# Nanobody design against a transglycosylase SLT domain-containing protein

Target, a transglycosylase SLT domain-containing protein: MRLLAFLLLLLPGTVLAQPSPMALCRAAIASAEREYGLPAGLLAAIGRVESGRRDPVTGETGPYPWTMNAEGAGKYFPGKAEAVAEVRQLRAGGMRIIDVGCMQINLHHHPNAFSSIEEAFDPMANARYAARFLSELKAASGDWMTAAGHYHSHTPSRAEAYRAQVALRWPEEQRQAGSAPAWQPGWSNTPRPPAMGAPVTASLAGMSIRSAPPPTIIRSPGAMAEGERGRGLDAYRAMAIPLATGPSPSLLRGLPGVRG

Starting nanobody, numbered sequentially along the chain: EVQLVESGGGLVQAGGSLRLSCAASGFTFPIRLTTWYRQAPGKEREWVAAITDGGKTFYADSVKGRFTISRDNSKNTVYLQMNSLKPEDTAVYYCNVLTEDEYGGTQYYWGQGTQVTVSS

In silico complex, binder last:
Amino acid sequence: MRLLAFLLLLLPGTVLAQPSPMALCRAAIASAEREYGLPAGLLAAIGRVESGRRDPVTGETGPYPWTMNAEGAGKYFPGKAEAVAEVRQLRAGGMRIIDVGCMQINLHHHPNAFSSIEEAFDPMANARYAARFLSELKAASGDWMTAAGHYHSHTPSRAEAYRAQVALRWPEEQRQAGSAPAWQPGWSNTPRPPAMGAPVTASLAGMSIRSAPPPTIIRSPGAMAEGERGRGLDAYRAMAIPLATGPSPSLLRGLPGVRG
Amino acid sequence: EVQLVESGGGLVQAGGSLRLSCAASGFTFPIRLTTWYRQAPGKEREWVAAITDGGKTFYADSVKGRFTISRDNSKNTVYLQMNSLKPEDTAVYYCNVLTEDEYGGTQYYWGQGTQVTVSS
């Protein structure tokens, strides 16, 4: 009789590495697209317009969750904690027009979207709110590309400009939609339900993600002062912001940097 | 050195035509989108038309059917054909290009502008 000794292999506890920040946005956006029945890649294309950047390791371009824009001054951060701390400090100093996260949701114009700044930066909460908002814009307009334009602005010129930027990116995001990683519930630090208790109303349908953007100083490489040349995130964020509102003498003095 | 050179502006009578050109040079990253904007004195800058690197075109309602945006990749030049011009089309016309930089960030570049004046 041969005694078979069963070796009990002690499996080491698996430590799952957290995905890259960009992969968090991609997973959250893909999940939100499915949840709200959005066209594949549309919300992802909007996310690239809003917070898009290149991963320095992989070379891939995608939305980035630790992204903030305060009155036209955009920044990205290495982590969630740094981004949250900056927004908290700016709000304590009286700043109100701040866009946050994968989908750049304006905290002033969407005051009930999140229960905290931490939740606003959470990729799933951020993407889910944006997906609901886009769905309501579609229901109001009847057209996905019109809804994509209205995501940014209800001013026709600005909506059309934004729509062109989304359309530029959408075919690539459609091809990638089926290969986005599945969202894992443990990737969220804020498991609480959204603070949004009210049913959707016409007030959300009449809003844009940035309903009252500040005047924008448009930069020109041919006429800019040397010290006003493009800042990485700030340069591309400036073009994602609506065109300047109302006449300004500074626009007639040549080029941006008017606020010296 | 990155350059955008607009040309083809001028004075024209109402109902006339002009063709604007935007010649791009010195870009190390592909131009993804080219857009024409215009600005009349005392007014905010207005989006007019755009063309993607894939050739998809977009127009503001105020110019649709009168203006045509096109691209010649061999010359790295974008055109705005403006027909049936109206006094309301009087503005400085700006070319804008969108690229993605080495960090994957969107970069925008502007030309100096070209004056279009439509007399009644």

All structures and binding effects described here were computed, and none was measured experimentally.

1. Y59N + G104F was predicted to be neutral, and the starting design was kept. In CDR2, Y59 had only grazed target E160, and N59 made no lasting contact. In CDR3, G104 had lightly touched target G52, R53, R54 and T61, whereas F104 lay against target R229 with the nanobody bound in a different pose. The new contact brought no net gain.

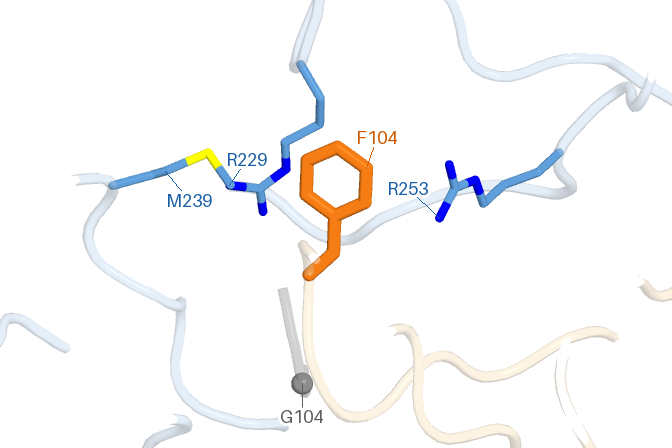
G104F near target R229, M239 and R253, with the old binder overlaid on the new pose, the old side chain in gray, the new one in orange and target residues in blue. Dashes in these pictures mark polar contacts in a single prediction; the text counts only contacts that most of the models share.

2. L98Y + G104W was predicted to destabilize the complex severely. Binder L98, in CDR3, had rested against target Q165, and G104 had sat beside the target's G52 to R54 strand. The variant could not be placed reliably on the target. Two bulky aromatic rings may have crowded the interface, but their effects could not be separated.

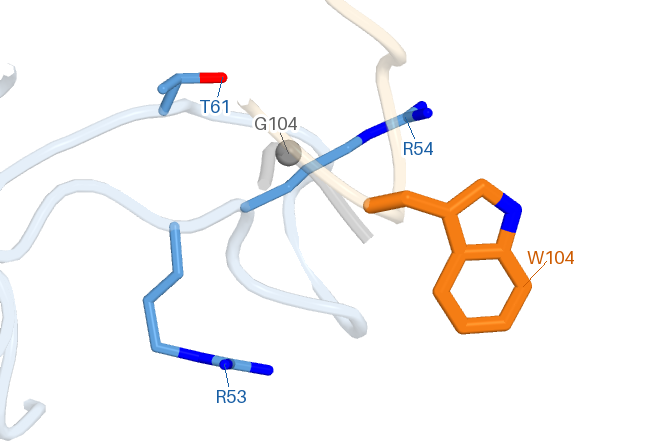
G104W overlaid on the earlier design's pose, with target R53, R54 and T61.

3. Y108S weakened predicted binding. This CDR3 tyrosine had formed a hydrogen bond with target Q165 and leaned against target M239, and without it the binding mode became uncertain. Serine keeps a hydroxyl but probably lacked the reach and surface that the ring supplied.

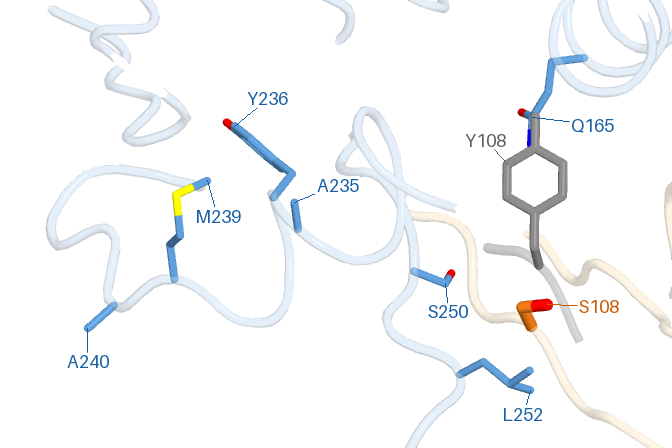
Y108S with nearby target residues, including Q165, Y236 and M239.

4. R32F + G104Y was expected to reduce affinity sharply. In CDR1, R32 had lain against target L168, close to the like charge of target R48. The variant removed that positive charge and put a ring in place of the glycine beside the target strand. No dependable pose emerged, and either mutation could have been responsible.

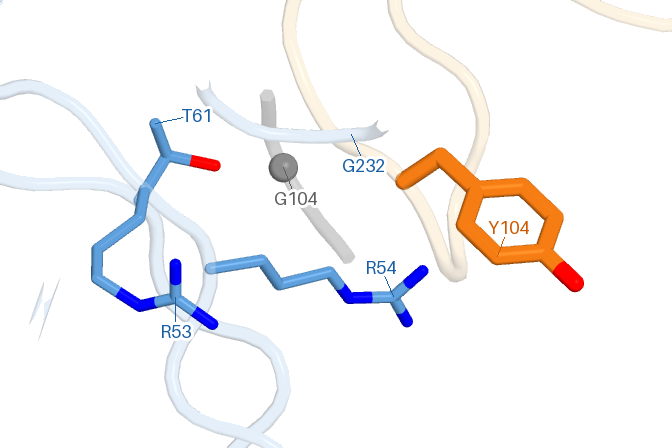
G104Y overlaid on the earlier design's pose, with target R53, R54, T61 and G232.

5. K56D left predicted binding about the same and was not adopted. Neither lysine nor aspartate at this CDR2 position held a contact with the target. The pose shifted, however, and the binder lost the E44 salt bridge to target R158, the L98 contact with target Q165 and the Y103 backbone hydrogen bond to target R54. The contacts did not explain why these losses cost so little.

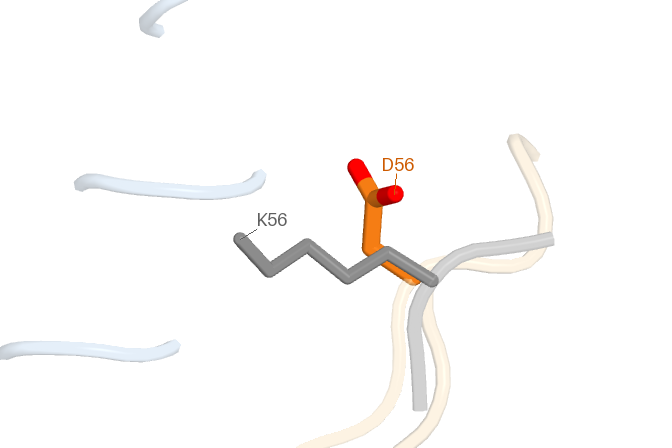
K56D, with no target residue close enough to be drawn.

6. R32V was predicted to be strongly deleterious. It removed the possible repulsion between binder R32 and target R48, yet left no well-defined complex. Short, branched valine may have failed to replace the arginine's contact with target L168, or the charge itself may have been useful.

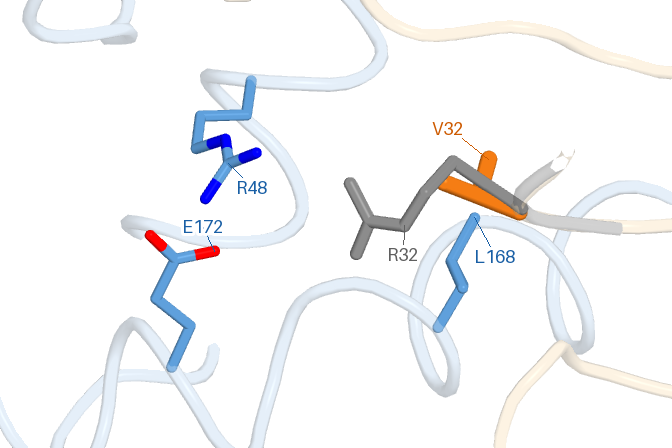
R32V overlaid on the earlier design's pose, with target R48, L168 and E172.

7. R32L also made predicted binding much weaker. Leucine is a natural partner for target L168, but again no reliable pose was found. Together with R32V, this suggested that a hydrophobic side chain was not enough. Arginine's length and charge probably mattered, perhaps because the acidic target residue E172 lay nearby.

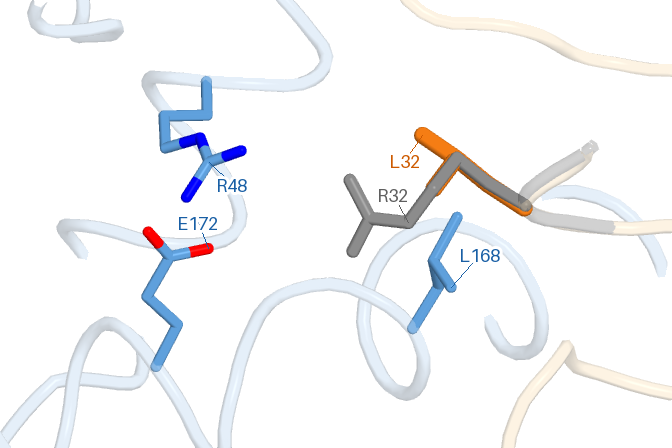
R32L overlaid on the earlier design's pose, with target R48, L168 and E172.

8. E100L was predicted to destabilize the complex greatly. In CDR3, E100 had formed a salt bridge with target R48, and the variant had no trustworthy binding mode. Leucine cannot pair with arginine, so the likely cause was the loss of a charge partner for this basic part of the target.

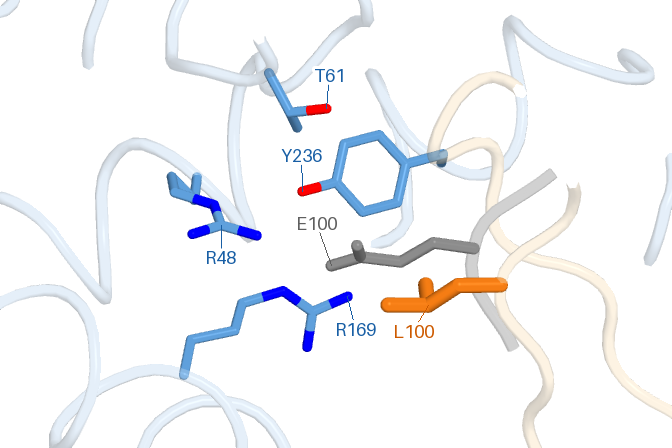
E100L with target R48, T61, R169 and Y236.

9. K56D + Y103T was expected to enhance affinity, and it became the best design so far. Binder D56 made no lasting contact, while T103 in CDR3 kept the tyrosine's backbone-to-backbone hydrogen bond with target R54. The pose shifted and brought binder K64 near the like charge of target R163, so the contacts offered no clear reason for the gain. Because K56D alone had been neutral, the benefit probably came from Y103T or from the combination.

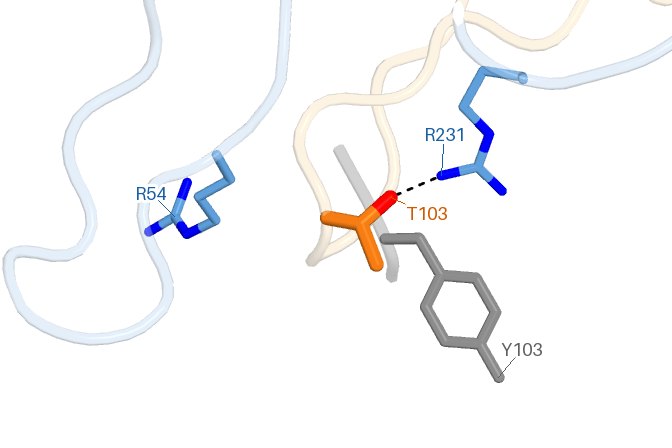
Y103T near target R54 and R231, with the old binder overlaid on the new pose.

10. Y108H was predicted to stabilize the complex and was carried forward with K56D + Y103T. Binder Y108 had formed a hydrogen bond with target Q165. In a shifted pose, H108 instead lay against target E228 and made a hydrogen bond to it. Unlike serine, histidine retains a ring along with its polar atoms, which may have suited it to this acidic partner.

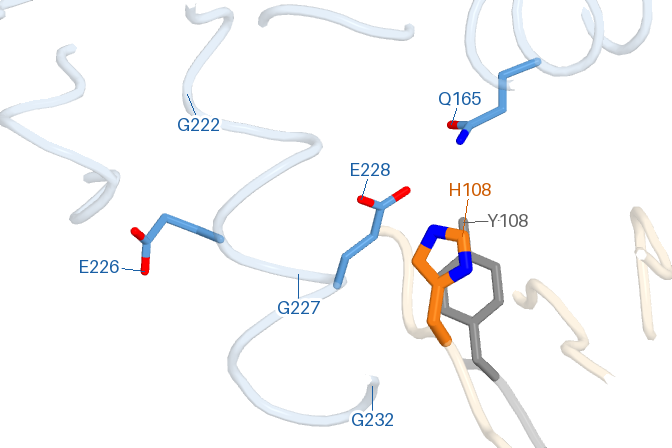
Y108H with nearby target residues, including Q165, E226 and E228.

11. L98M gave weaker predicted binding than the best design so far. Leucine had sat against target Q165, whereas methionine only brushed target Q165, L168 and R169. The adjusted pose added a salt bridge from binder E44 to target R158 and a backbone hydrogen bond between binder D61 and target E160. These apparently did not make up for the looser fit of the more flexible side chain.

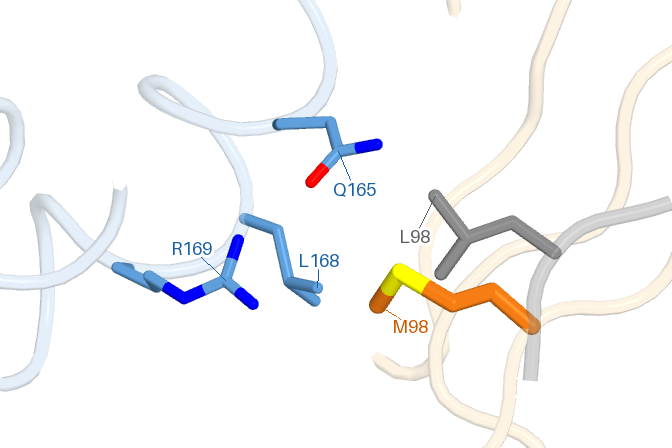
L98M with target Q165, L168 and R169.

12. L98Y + T103D was predicted to be highly deleterious. Binder L98 had contacted target Q165 and T103 had bonded to the backbone of target R54, but the variant's position was too uncertain to assign new contacts. Both variants containing L98Y fared very poorly, which suggested that tyrosine was too large there, although it was never tested alone.

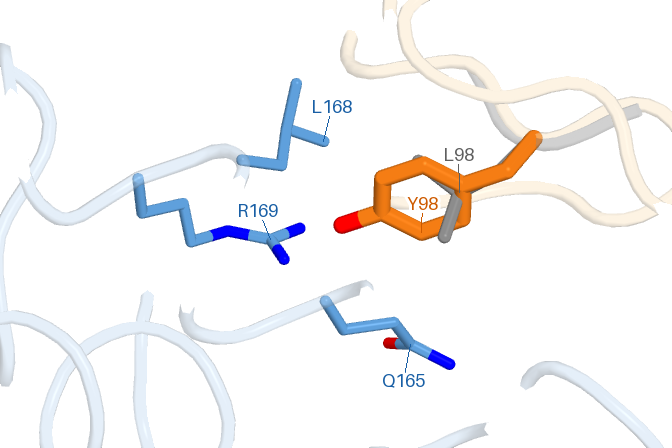
L98Y overlaid on the earlier design's pose, with target Q165, L168 and R169.

13. T103Y + Q107R was expected to reduce affinity. The restored tyrosine kept the backbone hydrogen bond with target R54, and CDR3 position 107 had no persistent contact before or after. The pose moved and binder E44 gained its salt bridge with target R158, so the contacts did not account for the decline. The result fitted a preference for threonine over tyrosine, but an extra positive charge near an arginine-rich site could also have contributed.

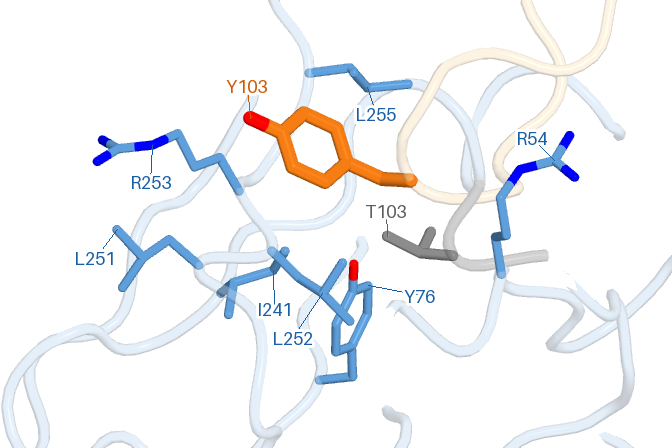
T103Y with nearby target residues, including R54, Y76 and I241.

14. D53S + H108Q made predicted binding far weaker. In CDR2, D53 had only skimmed target L168, while binder H108 had both touched and hydrogen-bonded to target E228. No convincing pose remained. Losing the histidine ring was a plausible cause, in line with Y108S, but D53S could not be excluded.

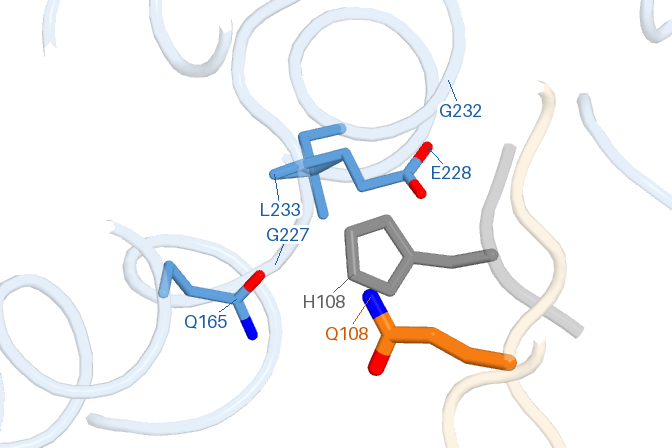
H108Q with nearby target residues, including Q165, E228 and L233.

15. T103I was predicted to be neutral, so threonine stayed. Despite a shift in pose, isoleucine preserved the hydrogen bond between the binder's backbone and that of target R54. Both side chains are branched at the beta carbon, so their compact shape may have mattered more than threonine's hydroxyl.

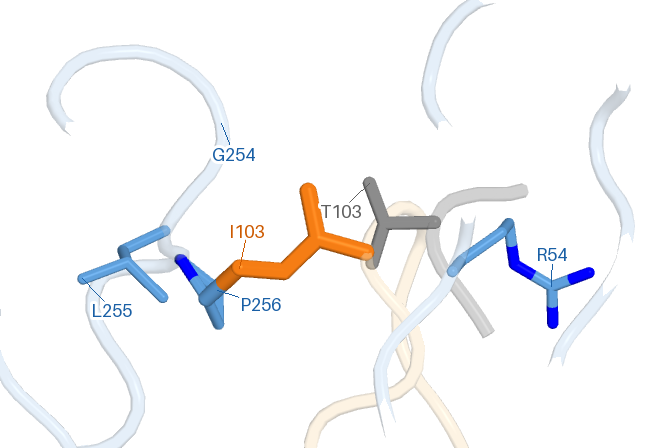
T103I with target R54, G254, L255 and P256.

16. F58M was predicted to be beneficial and was kept. In CDR2, phenylalanine had covered target A164 and A167, whereas methionine rested on A164 alone. As the pose shifted, binder D61 was no longer close to the like charge of target E160. A flexible hydrophobic side chain may have let the nanobody settle better against this helix and eased that repulsion.

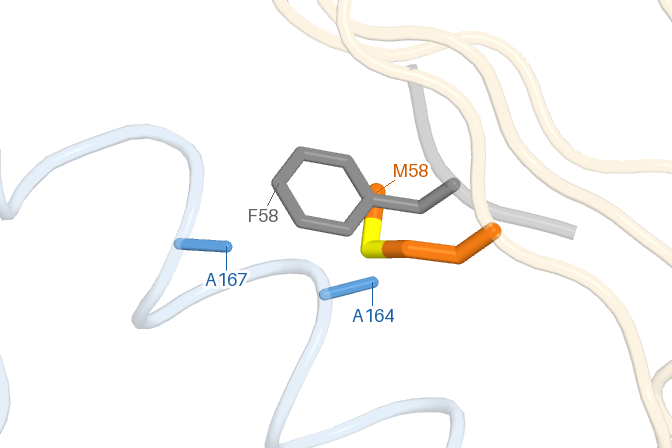
F58M with target A164 and A167.

The best design overall came from variant 16 and carried K56D + F58M + Y103T + Y108H. Its predicted binding was much stronger than that of the starting nanobody, and its interface was modelled with confidence.

Final nanobody: EVQLVESGGGLVQAGGSLRLSCAASGFTFPIRLTTWYRQAPGKEREWVAAITDGGDTMYADSVKGRFTISRDNSKNTVYLQMNSLKPEDTAVYYCNVLTEDETGGTQHYWGQGTQVTVSS

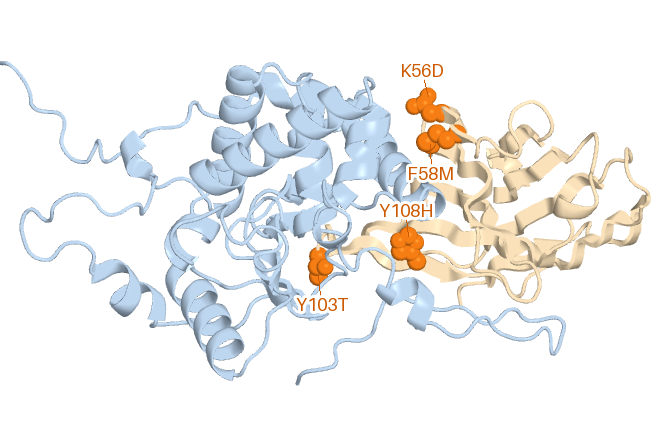
The whole final complex, with the target in pale blue, the binder in pale orange and the side chains from K56D + F58M + Y103T + Y108H as orange spheres.

The predictions favored a binder that paired with the target's charges and covered the helical surface between them. In the final model, binder E100 formed salt bridges with target R48 and R169, and binder E44 formed one with target R158. Binder R32 paired with target E172 while lying against target L168. Hydrophobic contact came from binder L33 and M58 on target A164, binder T52 on target L168 and binder L98 on target Q165. The nanobody's framework residue W47 covered target S157, E160 and A161, and its E102 and T103 held target R54 through backbone hydrogen bonds.

On the binder, the preferred side chains were arginine at 32, methionine at 58, leucine at 98, glutamate at 100 and a compact, branched residue at 103. Histidine was favored at 108, although its contact with target E228 was not among those of the final model, and D56 showed no benefit on its own. The predictions argued against hydrophobic replacements at 32 or 100, methionine at 98 and serine at 108. Aromatic residues at 98 or 104 were tested only alongside other mutations, and none of those variants improved predicted binding.